Side-chain substitutions in a minibinder against a HIT domain protein

The target is a HIT domain-containing protein from the PVC group.

Target sequence: MNDCIFCKIVKGEIPSAKVYEDEQCLAFLDIGPLSWGHTLIVPKKHYERITEMPADEVAALSSVIPKLAAAVIKATDAEGLNVLQNNGRVSGQAVPHLHVHLIPRHAGDGLGYRWNAKSYPKGEMDRYHKKILGALG

Starting binder sequence: GLSRRQLLRKAKRSKEMAEFYFIKKLEAEAKVKKDPTMYSREIARYYLYKYMYYAYAEEYLLEKANQ

Here is the predicted structure of the unmutated complex.
Amino acid sequence: MNDCIFCKIVKGEIPSAKVYEDEQCLAFLDIGPLSWGHTLIVPKKHYERITEMPADEVAALSSVIPKLAAAVIKATDAEGLNVLQNNGRVSGQAVPHLHVHLIPRHAGDGLGYRWNAKSYPKGEMDRYHKKILGALG
Amino acid sequence: GLSRRQLLRKAKRSKEMAEFYFIKKLEAEAKVKKDPTMYSREIARYYLYKYMYYAYAEEYLLEKANQ
């Protein structure tokens, strides 16, 4: 049974505050925003992770970001914006339907992230570089 | 369009779903307090979103029924 809340929003079974729609994607306000104007962009087809989505469909989804981002920034008077797409629960993907966040940012908003930069141990950068190249084929 | 009775019926179903997921949210939050991990927090957040969307649906449908 398909129990995806975002699929239901795409189908119109659950109402949403829509801001953009075309044949391939839908954008609407996040119901639990991190800041006012927090917007989601979703593909209409159900894909969970970006690695499962055809490249041309990722391109179509991505193509609406500049105009929507500019509108969100203007409407919220944001000083910055995060464009964020999470894959998997450990990365913060609570709803398992691919969605791109547009998150307005303001100085002092308290929404920071904690990326504690690391340094590679000797040889490990080369090892991971080669592993990634090998996985690409 | 939907009749007033149809809108009220859909609103009632949305309320029932919101109530169900509110309980699931509380259960998940209790587990976070006992064993706070990134995984347990994201499960609680999943149920919170389900609750919020169904609560929004109820309010929207009730408003439409009164127009």
């Amino acid at each position: 049974m398909n129990d995806c809340i975002f699929c239901k929003i795409v189908k119109g079974e659950i109402p949403s505050a829509k801001v953009y729609e075309d044949e391939q994607c839908l954008a609407f306000l996040d119901i639990g925003p991190l800041s006012w104007g927090h917007t989601l962009i979703v593909p209409k087809k159900h894909y969970e992770r970006i690695t499962e989505m055809p490249a041309d469909e990722v391109a179509a989804l991505s193509s609406v970001i500049p105009k929507l981002a500019a509108a969100v920034i203007k409407a919220t008077d944001a000083e910055g914006l995060n464009v964020l797409q999470n894959n998997g629960r450990v990365s913060g993907q609570a709803v398992p339907h691919l969605h791109v966040h547009l998150i307005p940012r303001h100085a002092g908003d308290g929404l920071g992230y904690r990326w504690n930069a690391k340094s590679y141990p000797k040889g490990e950068m080369d090892r991971y570089h080669k592993k990634i190249l090998g996985a690409l084929g | 369009g939907l009749s007033r009775r149809q809108l009220l019926r859909k609103a009632k179903r949305s309320k029932e779903m919101a109530e169900f997921y509110f309980i699931k949210k509380l259960e998940a939050e209790a587990k976070v307090k006992k064993d706070p991990t990134m995984y347990s927090r994201e499960i609680a957040r999943y149920y919170l979103y389900k609750y919020m969307y169904y609560a929004y649906a109820e309010e929207y449908l009730l408003e439409k029924a009164n127009q």

All structures and binding effects here are computed predictions, and experiments might show otherwise.

Problem 1. Binder Y49 rests against target I31 and A94 and hydrogen-bonds to the backbone of G32. What does Y49->N do?

Solution. The predicted effect is negative, so the start remains the working design. The variant cannot be placed reliably on the target; short, polar asparagine may suit this partly nonpolar spot poorly.

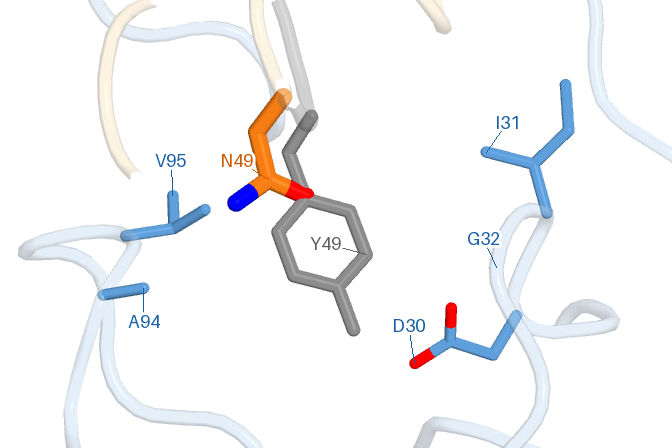
Y49->N near target I31, G32 and A94, with the old side chain gray, the new one orange and target residues blue. Only one of the repeated predictions is pictured each time, with dashes for its possible hydrogen bonds; the discussion ignores those that don't recur across predictions.

Problem 2. Binder M52 lies against target I31 and G32. How does M52->W fare?

Solution. It has a negative predicted effect, and M52 stays. No dependable binding geometry emerges, perhaps because a rigid indole cannot fit where flexible methionine does.

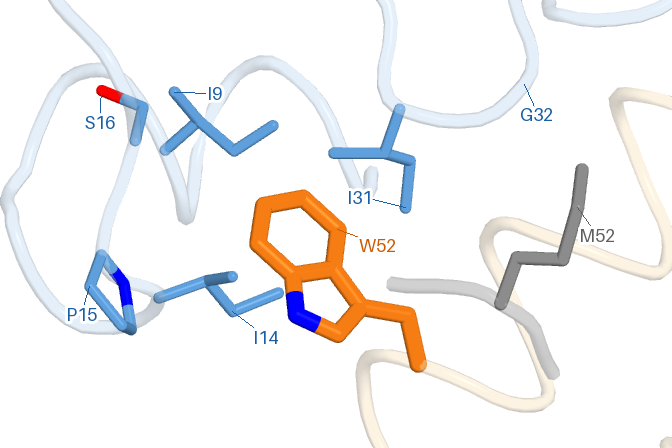
M52->W near target P15, I31 and G32.

Problem 3. Binder Y21, in the first helix, has no lasting target contact, while E42, in the second, touches target R89 and G92. What follows from Y21->F/E42->R?

Solution. The predicted effect is neutral, and neither substitution is kept. F21 remains out of contact, and R42 touches only target R89. Tolerance of the charge reversal suggests that glutamate's charge contributes little.

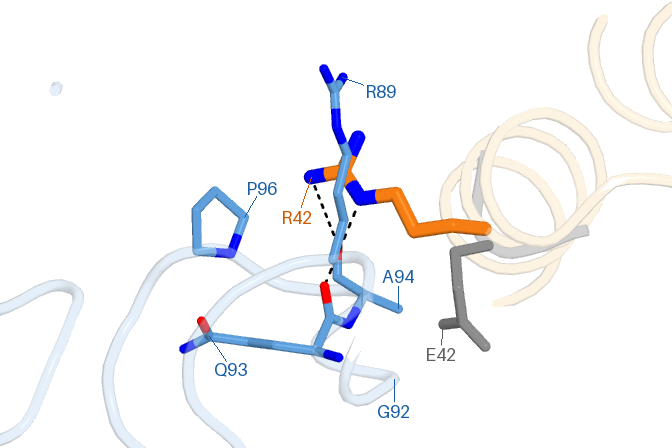
E42->R near target R89 and G92.

Problem 4. Binder Y53 sits among target I5, F6, I9 and I31 and hydrogen-bonds to the I31 backbone. What happens with Y53->F?

Solution. The effect is predicted to be negative, so Y53 stays. The variant's placement is uncertain. Only the hydroxyl is removed, so its hydrogen bond or its extra reach probably matters.

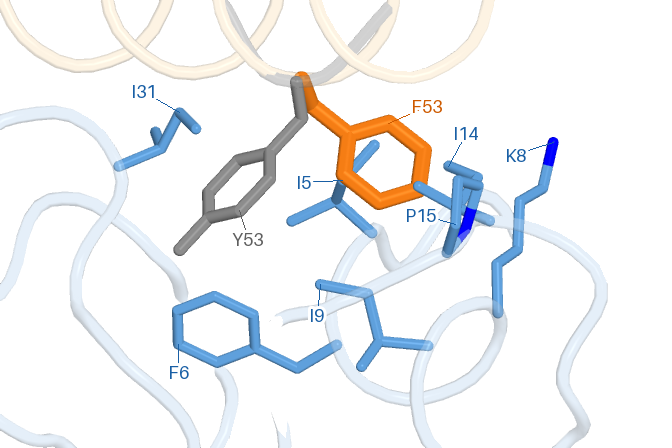
Y53->F, laid onto the earlier design's pose, near target I5, F6, I9 and I31.

Problem 5. Binder I43 grazes target R89, and binder Y46 lies on target A94 and P96. What does I43->W/Y46->D do?

Solution. The pair is dropped, its predicted effect being negative. With no trustworthy complex to inspect, either the added bulk at 43 or the exchange of a ring for a charge at 46 could be responsible.

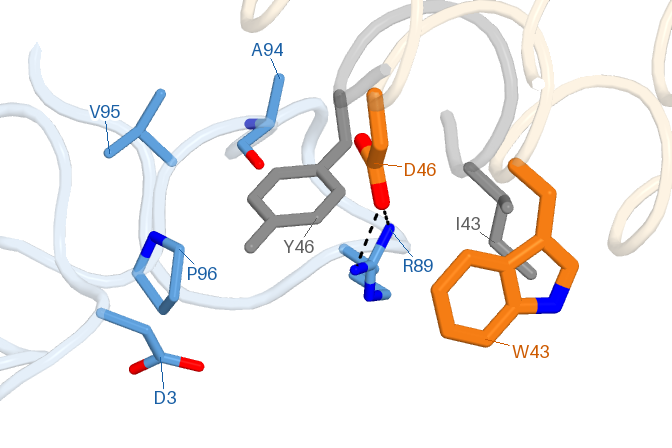
I43->W/Y46->D near target R89, A94 and P96.

Problem 6. Binder E42 touches target R89 and G92. How does E42->T compare?

Solution. The predicted effect is large and positive, and this becomes the working design. T42 keeps those contacts, adds target Q93 and A94, and hydrogen-bonds to the R89 backbone. Binder M38 also gains target G92, and binder Y39 gains target V90. Compact threonine probably lets the helix settle closer to this loop than long glutamate or arginine does.

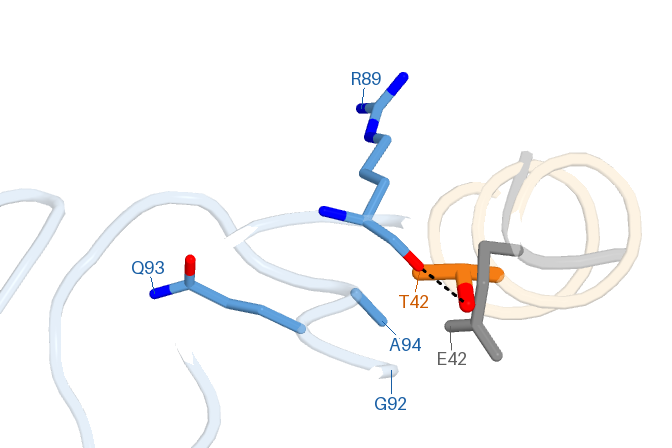
E42->T near target R89, G92, Q93 and A94.

Problem 7. Binder Y39 touches target R89 and V90, while T42 hydrogen-bonds to the R89 backbone and meets the adjoining loop. What comes of Y39->I/T42->E?

Solution. A strongly negative effect is predicted, and the pair is discarded. The binder's position becomes uncertain. Losing threonine likely explains much of this, though the share of I39 is unknown.

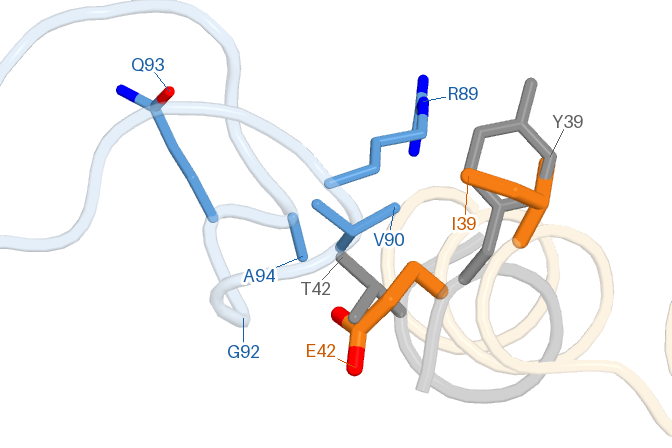
Y39->I/T42->E near target R89, V90 and G92.

Problem 8. Binder Y53 now contacts target I5, F6, I9, I14 and I31; Y54 touches target I5 and I14 and hydrogen-bonds to K8. What does Y53->N/Y54->F do?

Solution. Its predicted effect is strongly negative, and both tyrosines stay. No reliable arrangement is found. Asparagine probably leaves the hydrophobic patch uncovered and phenylalanine lacks the hydroxyl for target K8, but the trial cannot separate these costs.

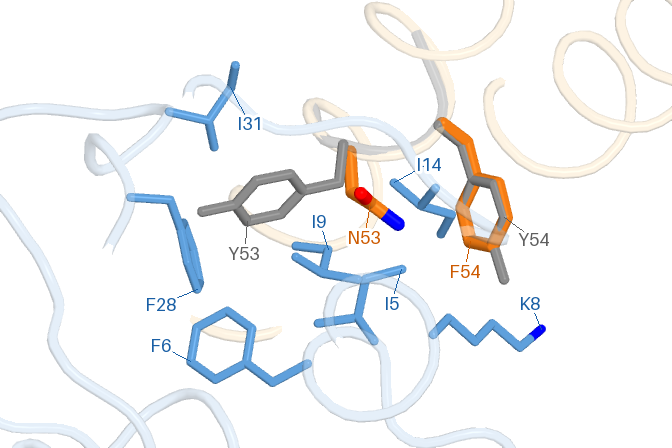
Y53->N/Y54->F, laid onto the earlier design's pose, near target I5, K8, I9 and I14.

Problem 9. Binder M38 leans on target V90 and G92. What is the effect of M38->E?

Solution. The prediction is neutral, and M38 remains. E38 only skims target R89, V90 and G92, which suggests that close packing at this edge matters little.

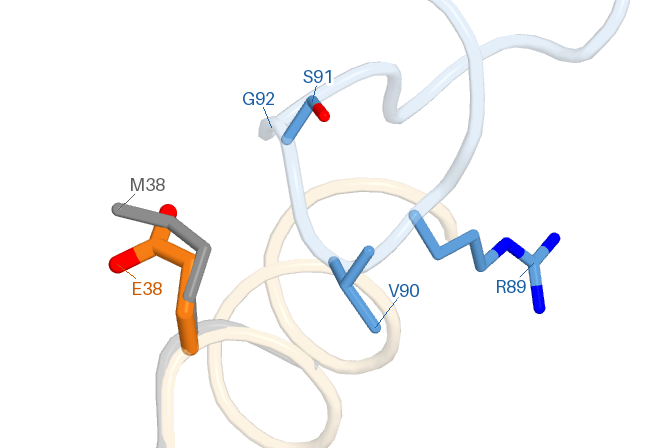
M38->E near target R89, V90 and G92.

Problem 10. Binder Y53 contacts target I5, F6, I9, I14 and I31, while L61 has no stable target partner. How does Y53->W/L61->F fare?

Solution. The predicted effect is positive, and both enter the working design. W53 keeps the isoleucine contacts and trades target F6 for S16 and F28. F61 reaches target P15, while binder M38 loses target G92. Broader aromatic coverage is a plausible reason, though neither substitution can be credited alone.

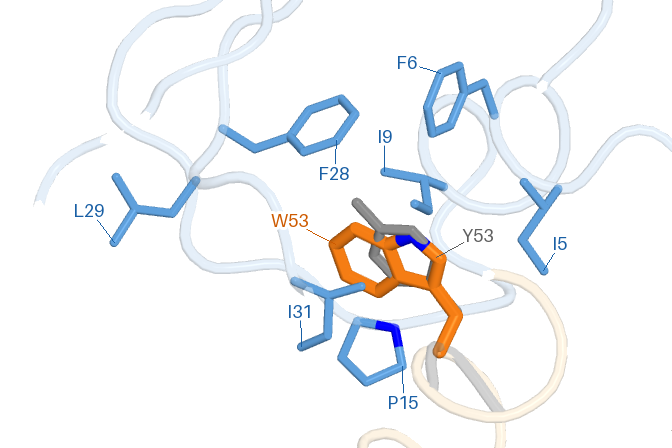
Y53->W near target I5, I9, F28 and I31.

Problem 11. Binder Y54 touches target I5 and I14 and hydrogen-bonds to K8. What happens with Y54->D?

Solution. This is negative in the prediction, so Y54 stays. D54 holds no lasting contact, and binder K50 loses its hydrogen bond to the target D3 backbone, although M38 regains target G92. Aspartate seems too short to pair with the lysine and too polar for the isoleucines.

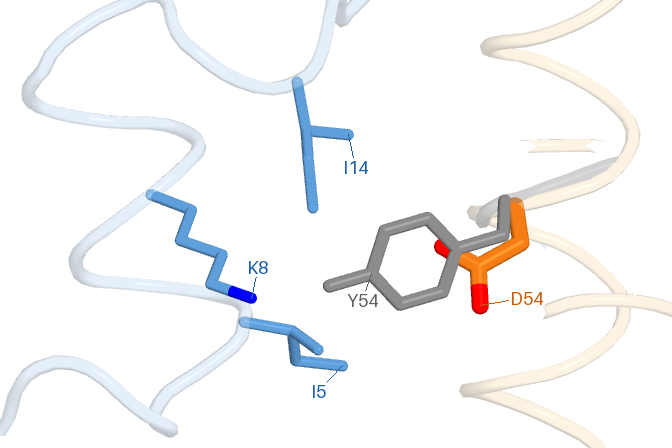
Y54->D near target I5, K8 and I14.

Problem 12. Binder Y21 makes no persistent contact with the target. What does Y21->N do?

Solution. A positive effect is predicted, and N21 is carried forward. It too lacks a stable target contact. Binder Y46 gains target R89 and V95, while binder R45 loses target A94 and K50 loses its hydrogen bond to target D3. These distant shifts do not clearly explain the result.

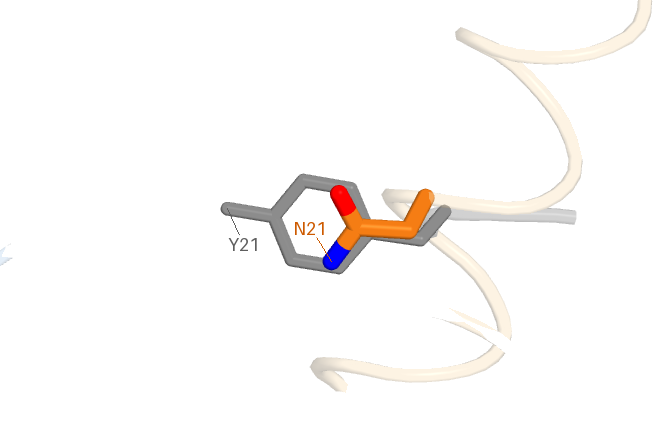
Y21->N, with no target residue close enough to be drawn.

Problem 13. Binder Y46 contacts target R89, A94, V95 and P96. Y49 now meets target F6, D30, I31 and V95, hydrogen-bonding to D30. What follows from Y46->H/Y49->T?

Solution. The predicted effect is neutral, leaving the working design unchanged. H46 hydrogen-bonds to the target A94 backbone, T49 touches target V95, and binder R45 regains A94. The new bond may offset the lost packing.

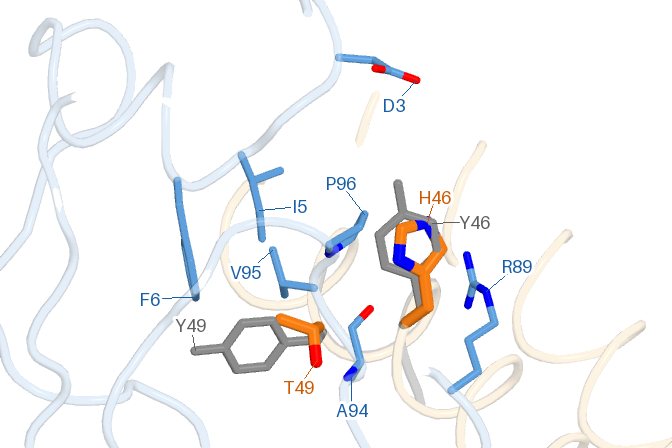
Y46->H/Y49->T near target F6, A94, V95 and P96.

Problem 14. Binder Y49 still meets target F6, D30, I31 and V95. How does Y49->H compare?

Solution. It comes out neutral in the prediction and is not adopted. H49 merely brushes target D30, I31 and V95, so tyrosine's packing and hydrogen bond appear dispensable in this design.

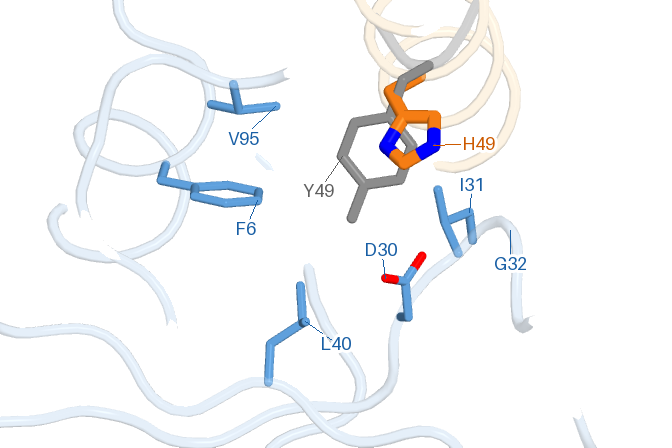
Y49->H near target D30, I31 and V95.

Problem 15. Binder Y46 contacts target R89, A94, V95 and P96, and Y56 lies across target P15 and I31. What does Y46->M/Y56->A do?

Solution. The predicted effect is negative, and neither is kept. M46 retains only target A94, which binder R45 also regains, and A56 scarcely reaches target I31. Reduced packing at either site could be the cause.

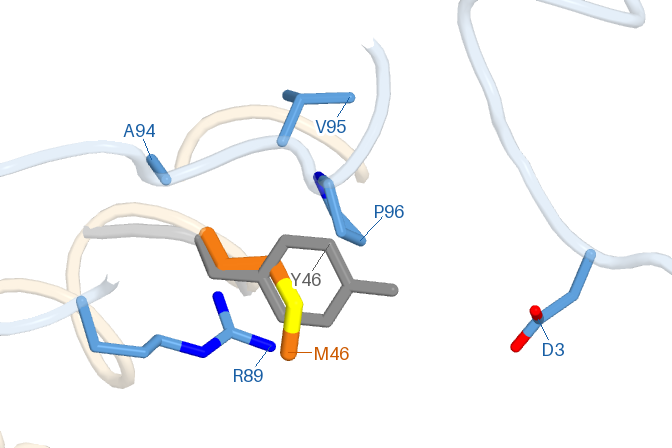
Y46->M near target R89, A94, V95 and P96.

Problem 16. Binder Y56 spans target P15 and I31. What is the effect of Y56->I?

Solution. Y56 stays, because the predicted effect is negative. I56 holds target I31 but loses P15, as do binder A57 and F61. The ring probably helps seat this end of the helix against the proline.

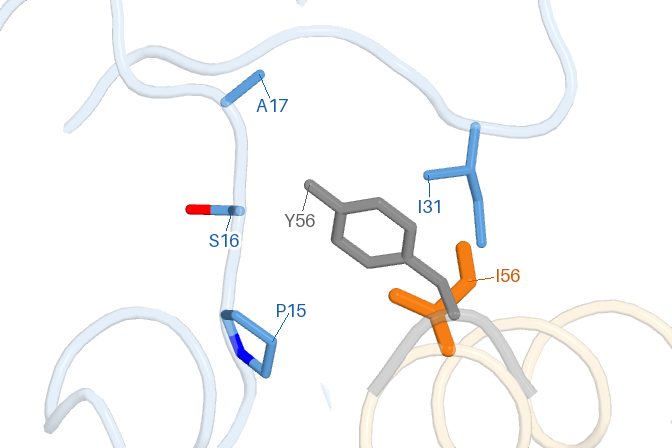
Y56->I near target P15 and I31.

Problem 17. Binder Y49 meets target F6, I31 and V95 and hydrogen-bonds to D30, while K50 touches target I5. What comes of Y49->I/K50->L?

Solution. The pair has a positive predicted effect and joins the working design. I49 only grazes target I31, A94 and V95, L50 rests on target I5, and binder A57 gains target I14. Leucine may suit the nonpolar I5 better than lysine, and a smaller residue at 49 may ease the fit, but their contributions are not isolated.

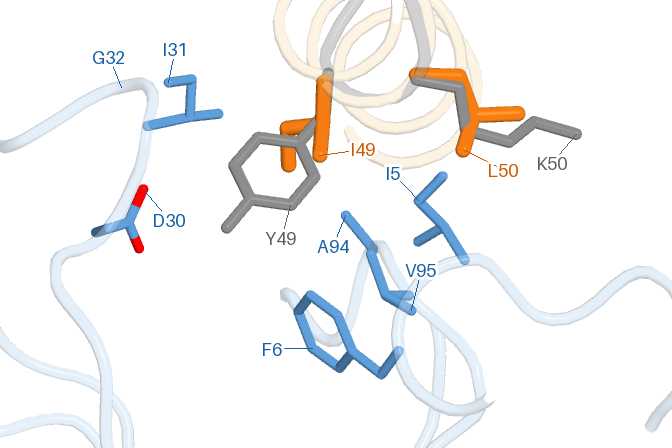
Y49->I/K50->L near target I5, I31 and V95.

The best design overall carries Y21->N/E42->T/Y49->I/K50->L/Y53->W/L61->F, with a large positive predicted effect relative to the start.

Final sequence: GLSRRQLLRKAKRSKEMAEFNFIKKLEAEAKVKKDPTMYSRTIARYYLILYMWYAYAEEYFLEKANQ

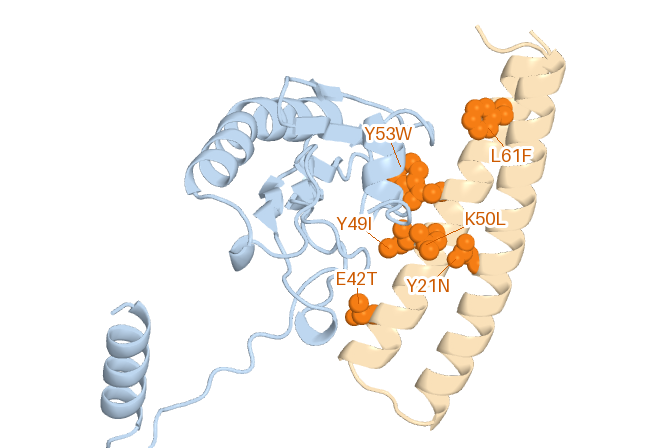
The final complex, with the target pale blue, the binder pale orange and side chains that differ from the start as orange spheres.

The predictions favor a binder whose second helix spans two target regions. At the target's R89 to P96 stretch, they favor a compact threonine at binder position 42, the clearest single gain. Binder T42 and R45 hydrogen-bond to the target backbone, flanked by rings at 39 and 46. Over the hydrophobic surface of target I5, I9, I14, P15, F28 and I31, they favor a large aromatic at binder position 53, tyrosines at 54 and 56, and methionine at 52. Binder W53 with F61, and I49 with L50, are supported only as pairs.

Binder position 38 tolerates glutamate, 49 accepts several smaller residues, and asparagine at 21 helps for unclear reasons. The predictions argue against long charged side chains at 42, asparagine at 49, tryptophan at 52, and shrinking the aromatics at 53, 54 or 56.